The target is a DUF6455 domain-containing protein from Pseudorhodobacter, and the sequence used here may be one domain of a longer protein.

Target sequence: MTNTAPCPTTTKLLSELTEKLGLPLPEMVGRGLIPAKVAAQMEQNCSACPNPAKCQSYLAAQSGKLDAPPHFCVNTRLLTFLSKTLPKAP

The site combines a greasy surface with a positively charged rim. Helical residues A36, K37, V38 and Q41 lie on one side, and R77, L78, F81, L82, K84 and T85 on the other. Loop residues G32, L33, I34 and P35 form one edge, and L86 another. F81 is the large aromatic feature in the middle, while K37, R77 and K84 supply the positive charge.

The binder is an 88-residue helical minibinder that meets this site with its helix 1 and helix 4.

Starting design: SKELIELAKKALKAYSKKDERELQKILKEVAKYFDEKAKEKIEELGLEELRKEFIKAVKKGDFDDAISYLIEIAVDLEDAEEEEEEEG

The predicted pose of the binder on its target:
Amino acid sequence: MTNTAPCPTTTKLLSELTEKLGLPLPEMVGRGLIPAKVAAQMEQNCSACPNPAKCQSYLAAQSGKLDAPPHFCVNTRLLTFLSKTLPKAP
Amino acid sequence: SKELIELAKKALKAYSKKDERELQKILKEVAKYFDEKAKEKIEELGLEELRKEFIKAVKKGDFDDAISYLIEIAVDLEDAEEEEEEEG
Repeated sequence: MTNTAPCPTTTKLLSELTEKLGLPLPEMVGRGLIPAKVAAQMEQNCSACPNPAKCQSYLAAQSGKLDAPPHFCVNTRLLTFLSKTLPKAP
Repeated sequence: SKELIELAKKALKAYSKKDERELQKILKEVAKYFDEKAKEKIEELGLEELRKEFIKAVKKGDFDDAISYLIEIAVDLEDAEEEEEEEG
């Protein structure tokens, strides 16, 4: 039994963050823009995040789209790279 | 580096279009970049095993793996480049 799957709370936070960045992961994977394993790696990284509450508070304070990922995010370098290399959704 | 970012953009675009011939061409250019221009930095950062896995994926035509390894290596290279600019 592999019970190390991403936590639903961190999956929701990652989905919200990436949507605000214009990089909606489920849609990007479904459209073939990135391999599914790239999105899975981000979910795994997020599930190991030491402070998901900080992410939750940050996102709750955001009212719109983000230009860049927050520096405290475990996925910030990966998301920054994707922002430079993929088209962003409106 | 800007060269790596442009190669990655081209690779991801070809990947999304399912243009396997163009993607393989671009991935070979990425492999050459890793082997020639980024060789020392890849060795310094301990990325040689990832580079070998990338090459294997390209040769097998496993584009999902190839793109995933490309991204992983490129993220580390770009991260290290930012640190050098701050120091220098």

On helix 1, I5, A8 and K9 lie over F81 and T85, L12 meets L86, and Y15 covers the loop from G32 to P35, with S16 beside it on L33. On helix 4, D64 and I67 touch P35, S68 and D65 meet K37, I71 reaches V38 and F81, A74 and V75 sit against F81, and D79 and E82 offer negative charge to R77 and K84.

Everything below, structures and binding effects alike, comes from computation; nothing has been measured. Each design puts one or two mutations on the baseline, which is the best design so far, and replaces it only if it is predicted to bind better.

### Design 1: E78->Y

E78 sits late in helix 4, where it makes only light contact with the target's F81 and K84. The mutation trades its negative charge for a large aromatic ring.

Computed binding stays about level, so the baseline is unchanged. Y78 does make fuller contact with both F81 and K84. A plausible reading is that the added ring contact is offset by the loss of a negative charge near K84.

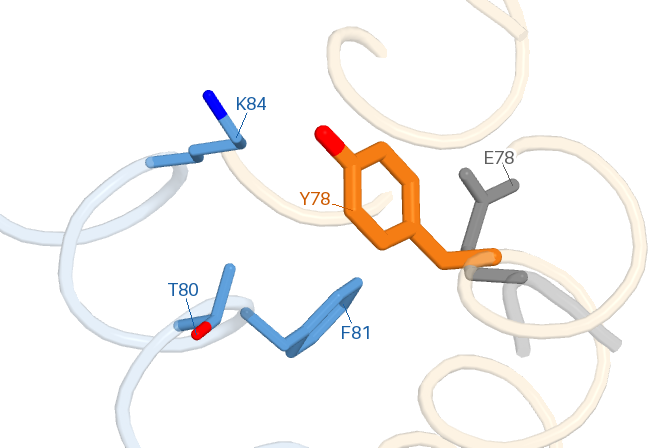
E78->Y beside target residues T80, F81 and K84, with the old side chain in gray, the new one in orange and the target in blue. Throughout, dashed lines are the polar contacts of just the one model drawn; the text follows the consensus of the predictions, so the two can differ.

### Design 2: D64->E and V75->A

Two helix 4 positions change. D64 touches P35 at the loop edge, and V75 lies against R77, L78 and F81. The first mutation lengthens an acidic side chain; the second trims a branched greasy one.

This design outperforms the baseline in silico and becomes the new baseline, with E64 and A75 carried forward. E64 now grazes P35 and A36, A75 keeps all three of its neighbors, and I71 gains contact with L82. The smaller alanine may let the helix settle more snugly, but the two mutations arrive together and their shares can't be separated.

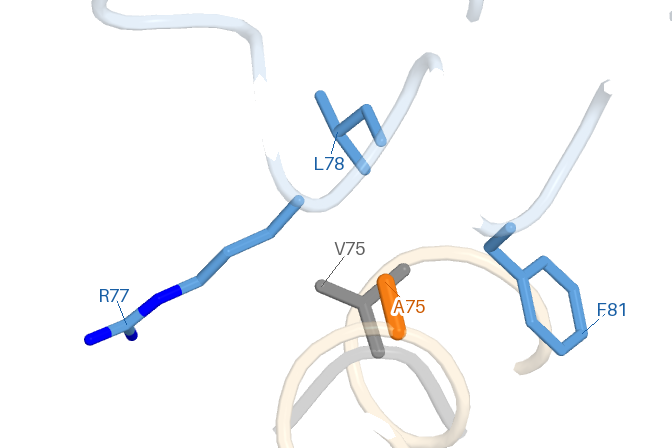
V75->A against target residues R77, L78 and F81.

### Design 3: S16->A and L70->M

S16, on helix 1, rests on the target's L33. L70, on helix 4, has only a slight contact with F81. One mutation removes a hydroxyl, and the other swaps one greasy side chain for a more flexible one.

The score barely separates this design from the baseline, which stays in place. A16 still rests on L33, while M70 has no lasting contact with the target. The serine hydroxyl probably contributes little here, since its neighbor is a greasy leucine.

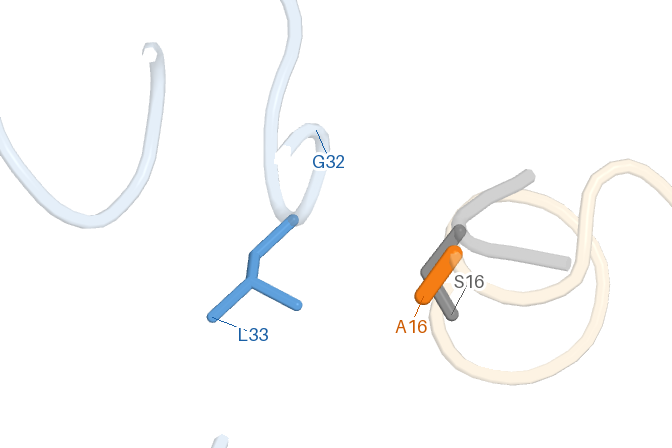
S16->A next to target residues G32 and L33.

### Design 4: A74->G

A74 is on the helix 4 face that meets the target, with its small methyl group against F81. Glycine removes that methyl.

No real change in affinity is predicted, and the baseline stands. G74 has just a faint contact with F81, but A8 picks up T85 and L70 now meets F81. These new contacts may make up for the lost methyl.

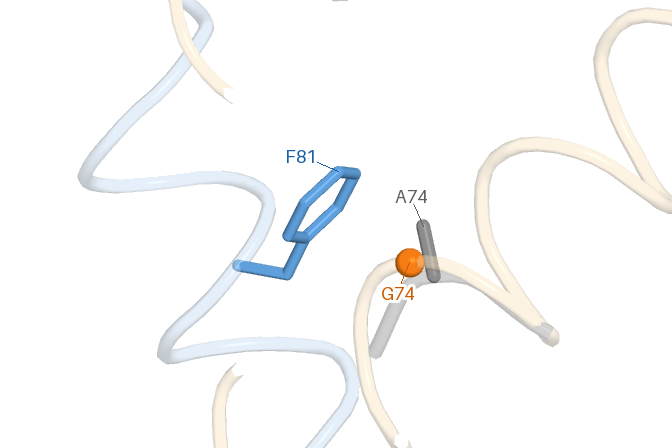
A74->G facing target residue F81.

### Design 5: D65->E and E82->A

Both positions are acidic residues on helix 4. D65 forms a salt bridge with K37, and E82 forms one with K84. The first mutation keeps the charge on a longer arm; the second removes it.

The pair is inferior to the baseline by the score and is dropped. E65 keeps the bridge to K37, but A82 touches nothing steadily. Helix 1 also shifts its contacts: I5 loses F81, K84 and T85, while K9 gains F81 and L12 and K13 gain T85. The lost charge near K84 may contribute, though the pairing leaves this unproven.

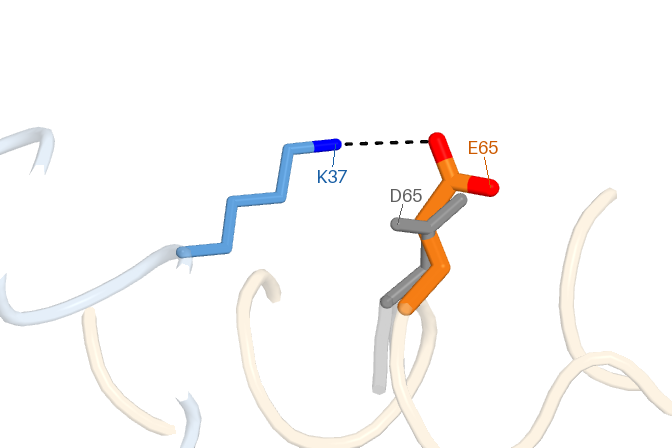
D65->E near target residue K37.

### Design 6: D76->L

D76, on helix 4, forms a salt bridge with R77. Leucine is similar in size but greasy and uncharged.

Computed binding goes down, and D76 stays in the baseline. L76 still lies against R77 but can't pair with its charge, which is the likeliest cost. On helix 1, I5 again loses F81, K84 and T85, as K9 and L12 move onto F81 and L12 also reaches T85.

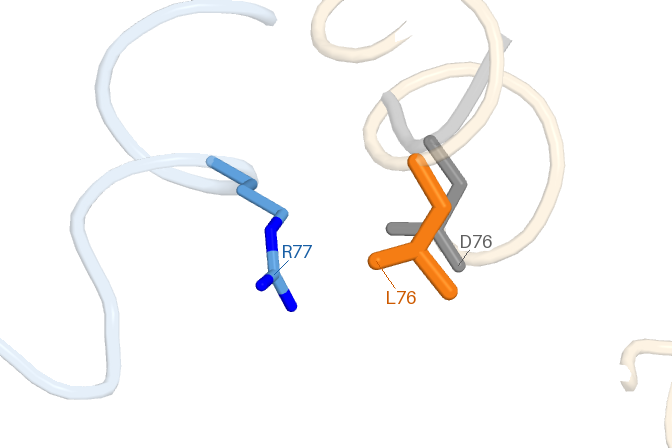
D76->L beside target residue R77.

### Design 7: I67->Y

I67 sits near the start of helix 4's contact surface, against P35. Tyrosine brings a much larger side chain with a polar tip.

The mutation is expected to reduce affinity, so I67 is kept. Y67 still touches P35, and L12 gains L33 while I71 gains P35. Against that, Y15 loses L33 and I34, and S16 loses L33. The larger ring may crowd this edge and disturb the helix 1 residues that cover the loop.

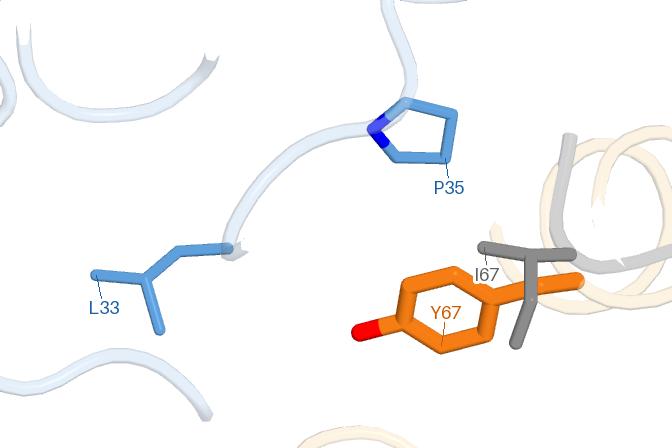
I67->Y near target residues L33 and P35.

### Design 8: A8->E

A8 is on helix 1, with its small side chain against F81. Glutamate is longer and negatively charged.

A large predicted loss follows, and the baseline keeps A8. E8 remains in contact with F81, so the contact list alone doesn't show the damage. The probable cause is a bulky charged group held against a greasy aromatic one.

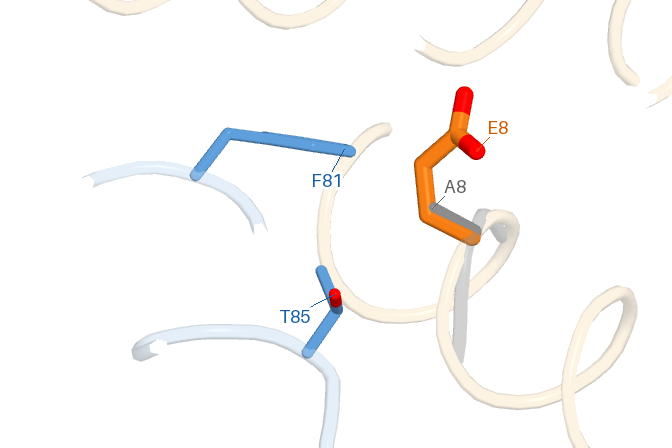
A8->E facing target residues F81 and T85.

### Design 9: Y15->A and S68->M

Y15, on helix 1, spreads over G32, L33, I34 and P35. S68, on helix 4, touches K37. Here the tyrosine shrinks to a methyl group, and the serine becomes a longer, greasy side chain.

The double mutant underperforms in silico and isn't carried forward. A15 keeps only a slight contact with G32, M68 still meets K37, and D65 adds packing against K37. I5 loses F81 and T85. Losing the tyrosine ring over the loop is the more obvious harm, but M68 can't be cleared.

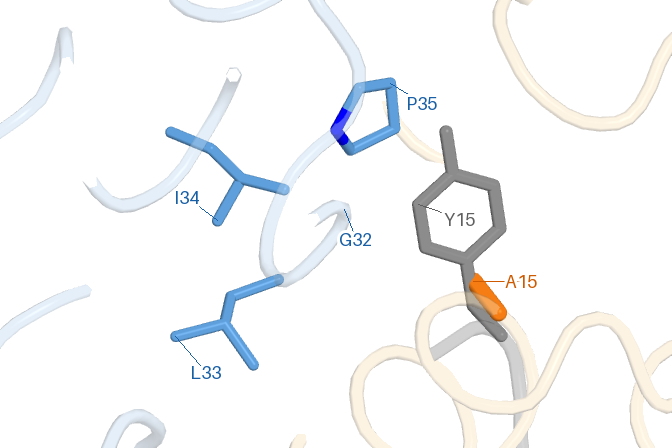
Y15->A over target residues G32, L33, I34 and P35.

### Design 10: A8->G and S68->H

A8 lies against F81 from helix 1, and S68 meets K37 from helix 4. The mutations take away a methyl group at one position and add a polar aromatic ring at the other.

By the score this design is on a par with the baseline, which remains. G8 only skims F81 and T85, and H68 turns to V38 instead of K37. E64 and D65 now pack against K37 and L70 against F81, while A75 loses F81. Gains and losses appear to balance.

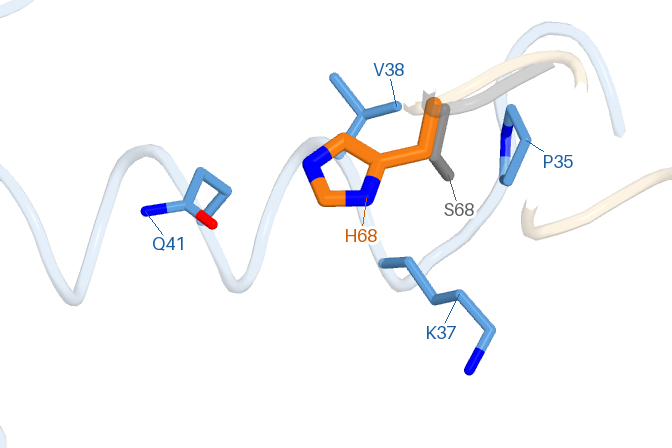
S68->H among target residues P35, K37, V38 and Q41.

### Design 11: A8->Y and D76->Q

A8 touches F81, and D76 holds its salt bridge with R77. Tyrosine adds a large ring to helix 1, while glutamine is polar but uncharged.

Predicted affinity falls steeply, and neither mutation is kept. Y8 reaches both F81 and T85, but Q76 has only a weak contact with R77. I5 loses F81 and K84, and Y15 loses L33. Too much bulk at position 8 and a missing charge at position 76 are both reasonable suspects, and this design can't weigh one against the other.

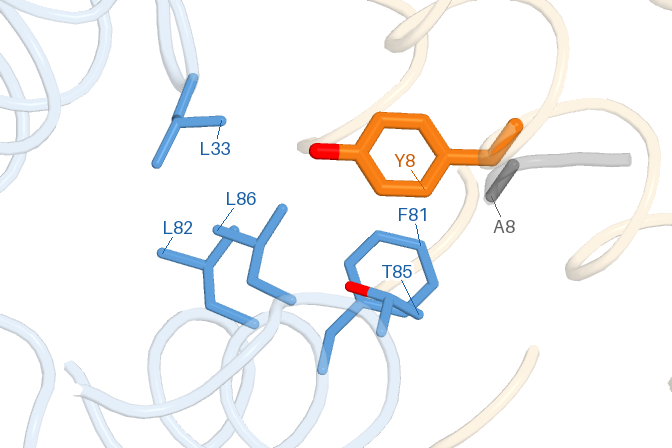
A8->Y among target residues L33, F81, L82, T85 and L86.

### Design 12: S68->A and A75->G

S68 touches K37, and A75 lies against R77, L78 and F81. Both helix 4 side chains become smaller: one loses a hydroxyl, the other its methyl group.

The model scores this pair below the baseline, which is retained. A68 makes a slight contact with V38, and G75 does little more than brush R77 and F81. D65 gains packing on K37 and E72 gains L78, but I5 loses F81 and T85. Lost greasy contact at position 75 may explain part of the drop, with the share of S68->A unknown.

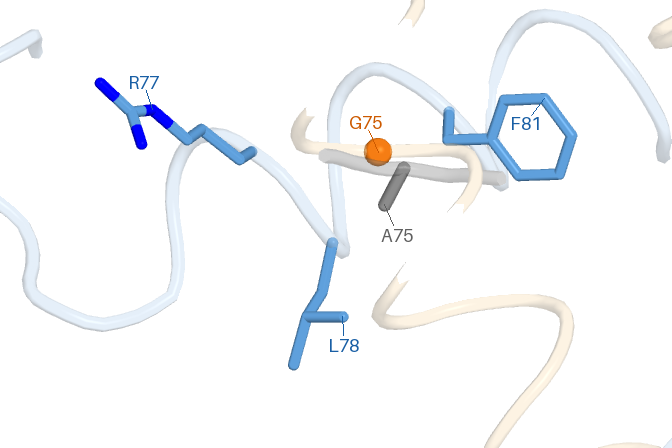
A75->G against target residues R77, L78 and F81.

### Design 13: I5->L

I5, near the start of helix 1, touches F81, K84 and T85. Leucine has the same size and greasiness in a different shape.

The predicted effect is negligible, and the baseline keeps isoleucine. L5 holds F81 and K84 but gives up T85. Similar greasy bulk over F81 probably accounts for the even result.

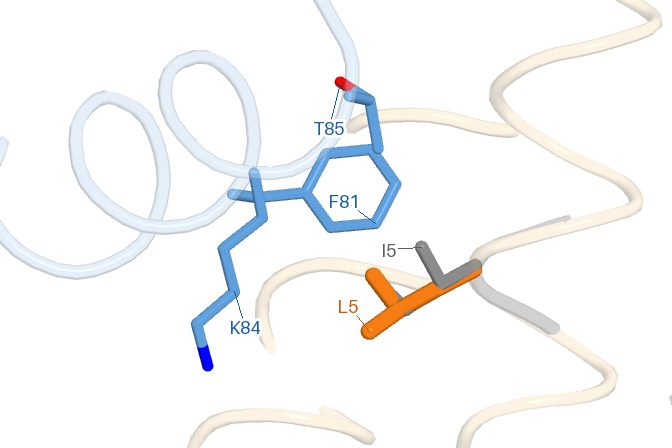
I5->L over target residues F81, K84 and T85.

### Design 14: A74->K

A74 places its methyl group against F81. Lysine puts a long, positively charged side chain at the same point on helix 4.

This design is far inferior by the score, so A74 remains. K74 has little contact with F81, and I5 loses F81, K84 and T85. L12 moves onto F81 and T85, and K13 onto T85. A long charged chain is likely a poor match for the greasy surface around F81.

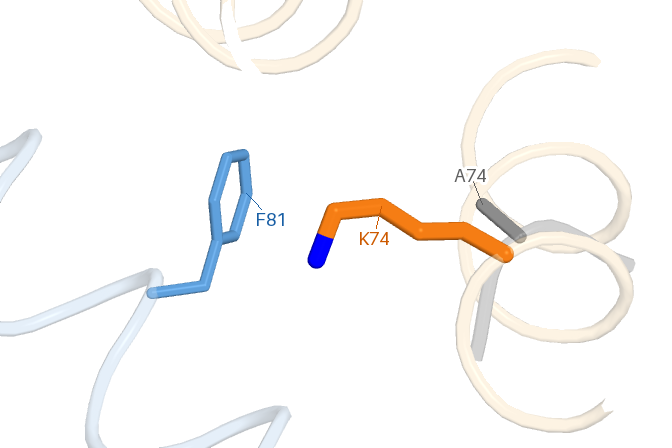
A74->K near target residue F81, with the old binder laid onto the new pose.

### Design 15: Y15->S and A75->F

Y15 covers the loop from G32 to P35, and A75 sits against R77, L78 and F81. The first mutation replaces a ring with a small polar group; the second puts a ring where there was a methyl group.

A severe loss of affinity is predicted, and the baseline holds. The whole binder shifts on the target. S15 has only a slight contact with G32, and F75 still meets R77, L78 and F81. I5 loses all its contacts, while L12 and K13 take up new ones around T85. The large ring may force the helices to move, but the loss of Y15 could matter as much.

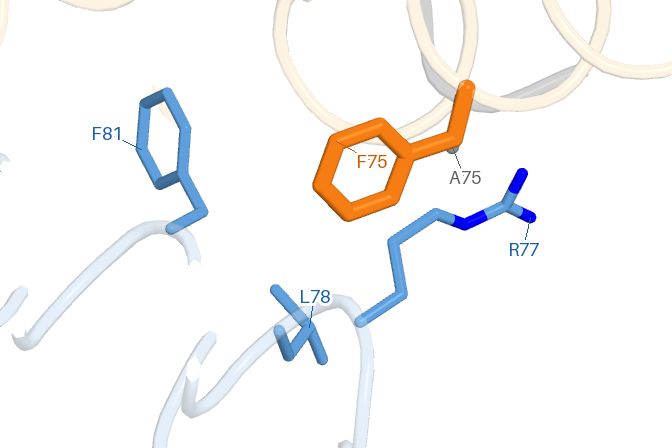
A75->F against target residues R77, L78 and F81, with the old binder laid onto the new pose.

### Design 16: E72->F

E72 is on helix 4, one turn before D76, and has only slight contact with Q41 and L78. Phenylalanine replaces its charge with a greasy aromatic ring.

The mutation is expected to enhance affinity, so F72 joins E64 and A75 in the new baseline. F72 settles against V38, Q41 and L78. The likely reason is simple: a greasy ring suits the greasy V38 and L78 better than a charged group does.

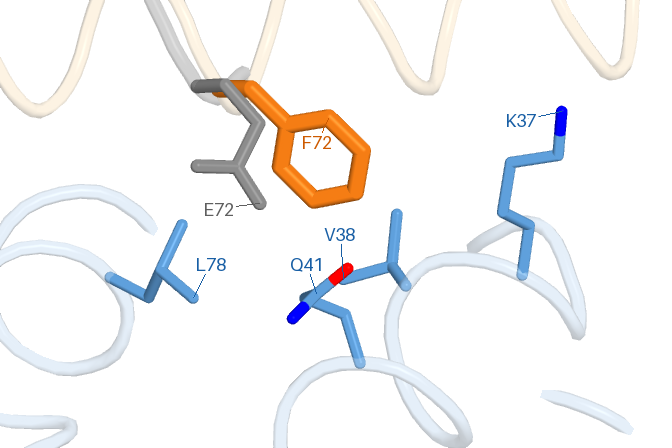
E72->F among target residues K37, V38, Q41 and L78.

### Design 17: S68->T and E78->Y

S68 touches K37, and E78 now rests against F81. Threonine adds a methyl group to the serine, and tyrosine again replaces the acid at position 78, this time with F72 present.

Computed binding is essentially unchanged, and so is the baseline. T68 leans on V38 instead of K37, and Y78 reaches T80, F81 and K84. I5 loses K84, and E82 loses its salt bridge there. The extra contact from tyrosine may be paid for by those losses around K84.

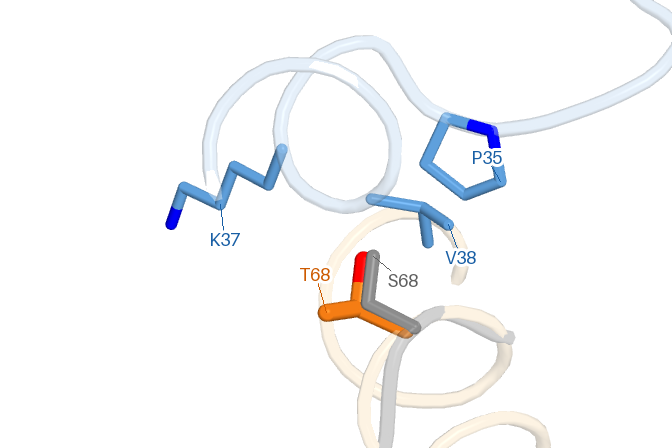
S68->T near target residues P35, K37 and V38.

### Design 18: Y69->Q

Y69 is on helix 4 and just grazes K37. Glutamine is smaller, polar and not aromatic.

Affinity is predicted to drop, and Y69 is kept. Q69 has no steady contact with the target, and I5 loses F81, K84 and T85 while K9, L12 and K13 shift onto F81 or T85. So slight a contact at position 69 doesn't explain the result; the tyrosine may matter more within the binder itself.

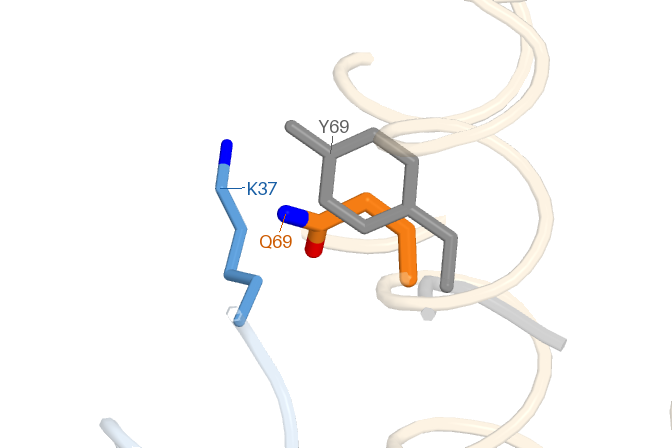
Y69->Q near target residue K37.

### Design 19: K9->S and I71->W

K9, on helix 1, lies along T85. I71, on helix 4, fills the space between V38, F81 and L82. Serine is much shorter than lysine, and tryptophan is much larger than isoleucine.

The design falls well short of the baseline in silico and is set aside. The S9 side chain hydrogen-bonds to the backbone of T85, and W71 keeps its neighbors and adds T85, yet I5 loses F81 and T85. Tryptophan may be too large for this spot, though K9->S could share the blame.

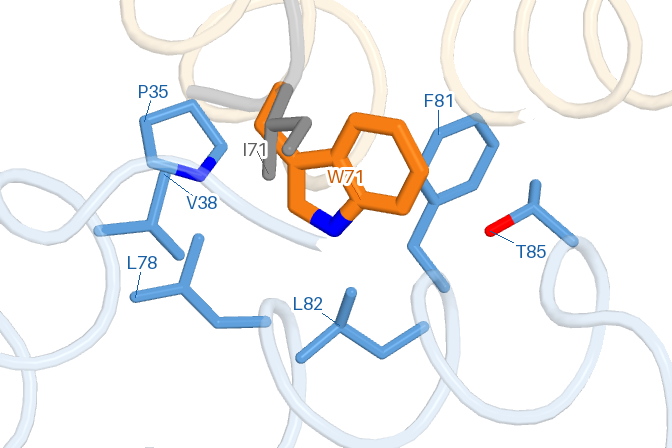
I71->W among target residues P35, V38, L78, F81, L82 and T85.

### The best design

The best design overall is the baseline set by E72->F. It differs from the start by D64->E, V75->A and E72->F, and is predicted to bind better than the starting design.

Final design: SKELIELAKKALKAYSKKDERELQKILKEVAKYFDEKAKEKIEELGLEELRKEFIKAVKKGDFEDAISYLIFIAADLEDAEEEEEEEG

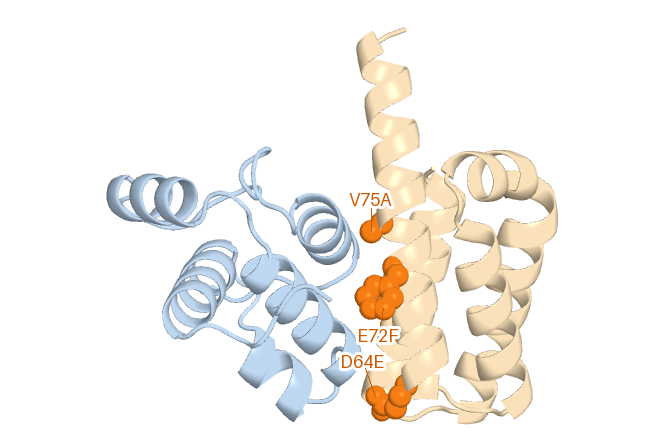
The whole final complex, with the target in pale blue, the binder in pale orange and the changed side chains as orange spheres.

### What this target wants from a binder

The predictions favor small side chains where the helices come close to F81. At position 8, alanine works and glycine is tolerated alongside S68->H; glutamate alone is very costly, and tyrosine appears in a very poor pair. At position 74, alanine and glycine score alike, while lysine does badly. At position 75, alanine is the best choice seen, though its gain came with D64->E, and the poor results for glycine and phenylalanine also came in pairs.

Greasy side chains of the right size suit the rest of the surface. Position 5 accepts isoleucine or leucine, and most of the weaker designs lose its contact with F81. Position 67 prefers isoleucine to tyrosine, and position 71 probably prefers it to tryptophan. Position 72 offers the clearest lesson: a phenylalanine against V38, Q41 and L78 is favored over glutamate. Y15 appears valuable over the G32 to P35 loop, since both designs without it score worse, although each carries a second mutation. Y69 is also worth keeping, for reasons the contacts don't show.

Negative charge suits the positive rim. D76 facing R77 is the best supported case, because leucine alone lowers the prediction. D65 facing K37 fits the same logic, but its role is untested on its own. The value of E82 near K84 is uncertain: the design that removes it scores worse, yet its salt bridge can vanish in another without a clear penalty.

Positions 16, 68 and 78 look more forgiving, with several neutral substitutions, some seen only in pairs. What to avoid is bulk or charge pressed against F81, oversized rings at tight helix positions, and the loss of the acid that faces R77.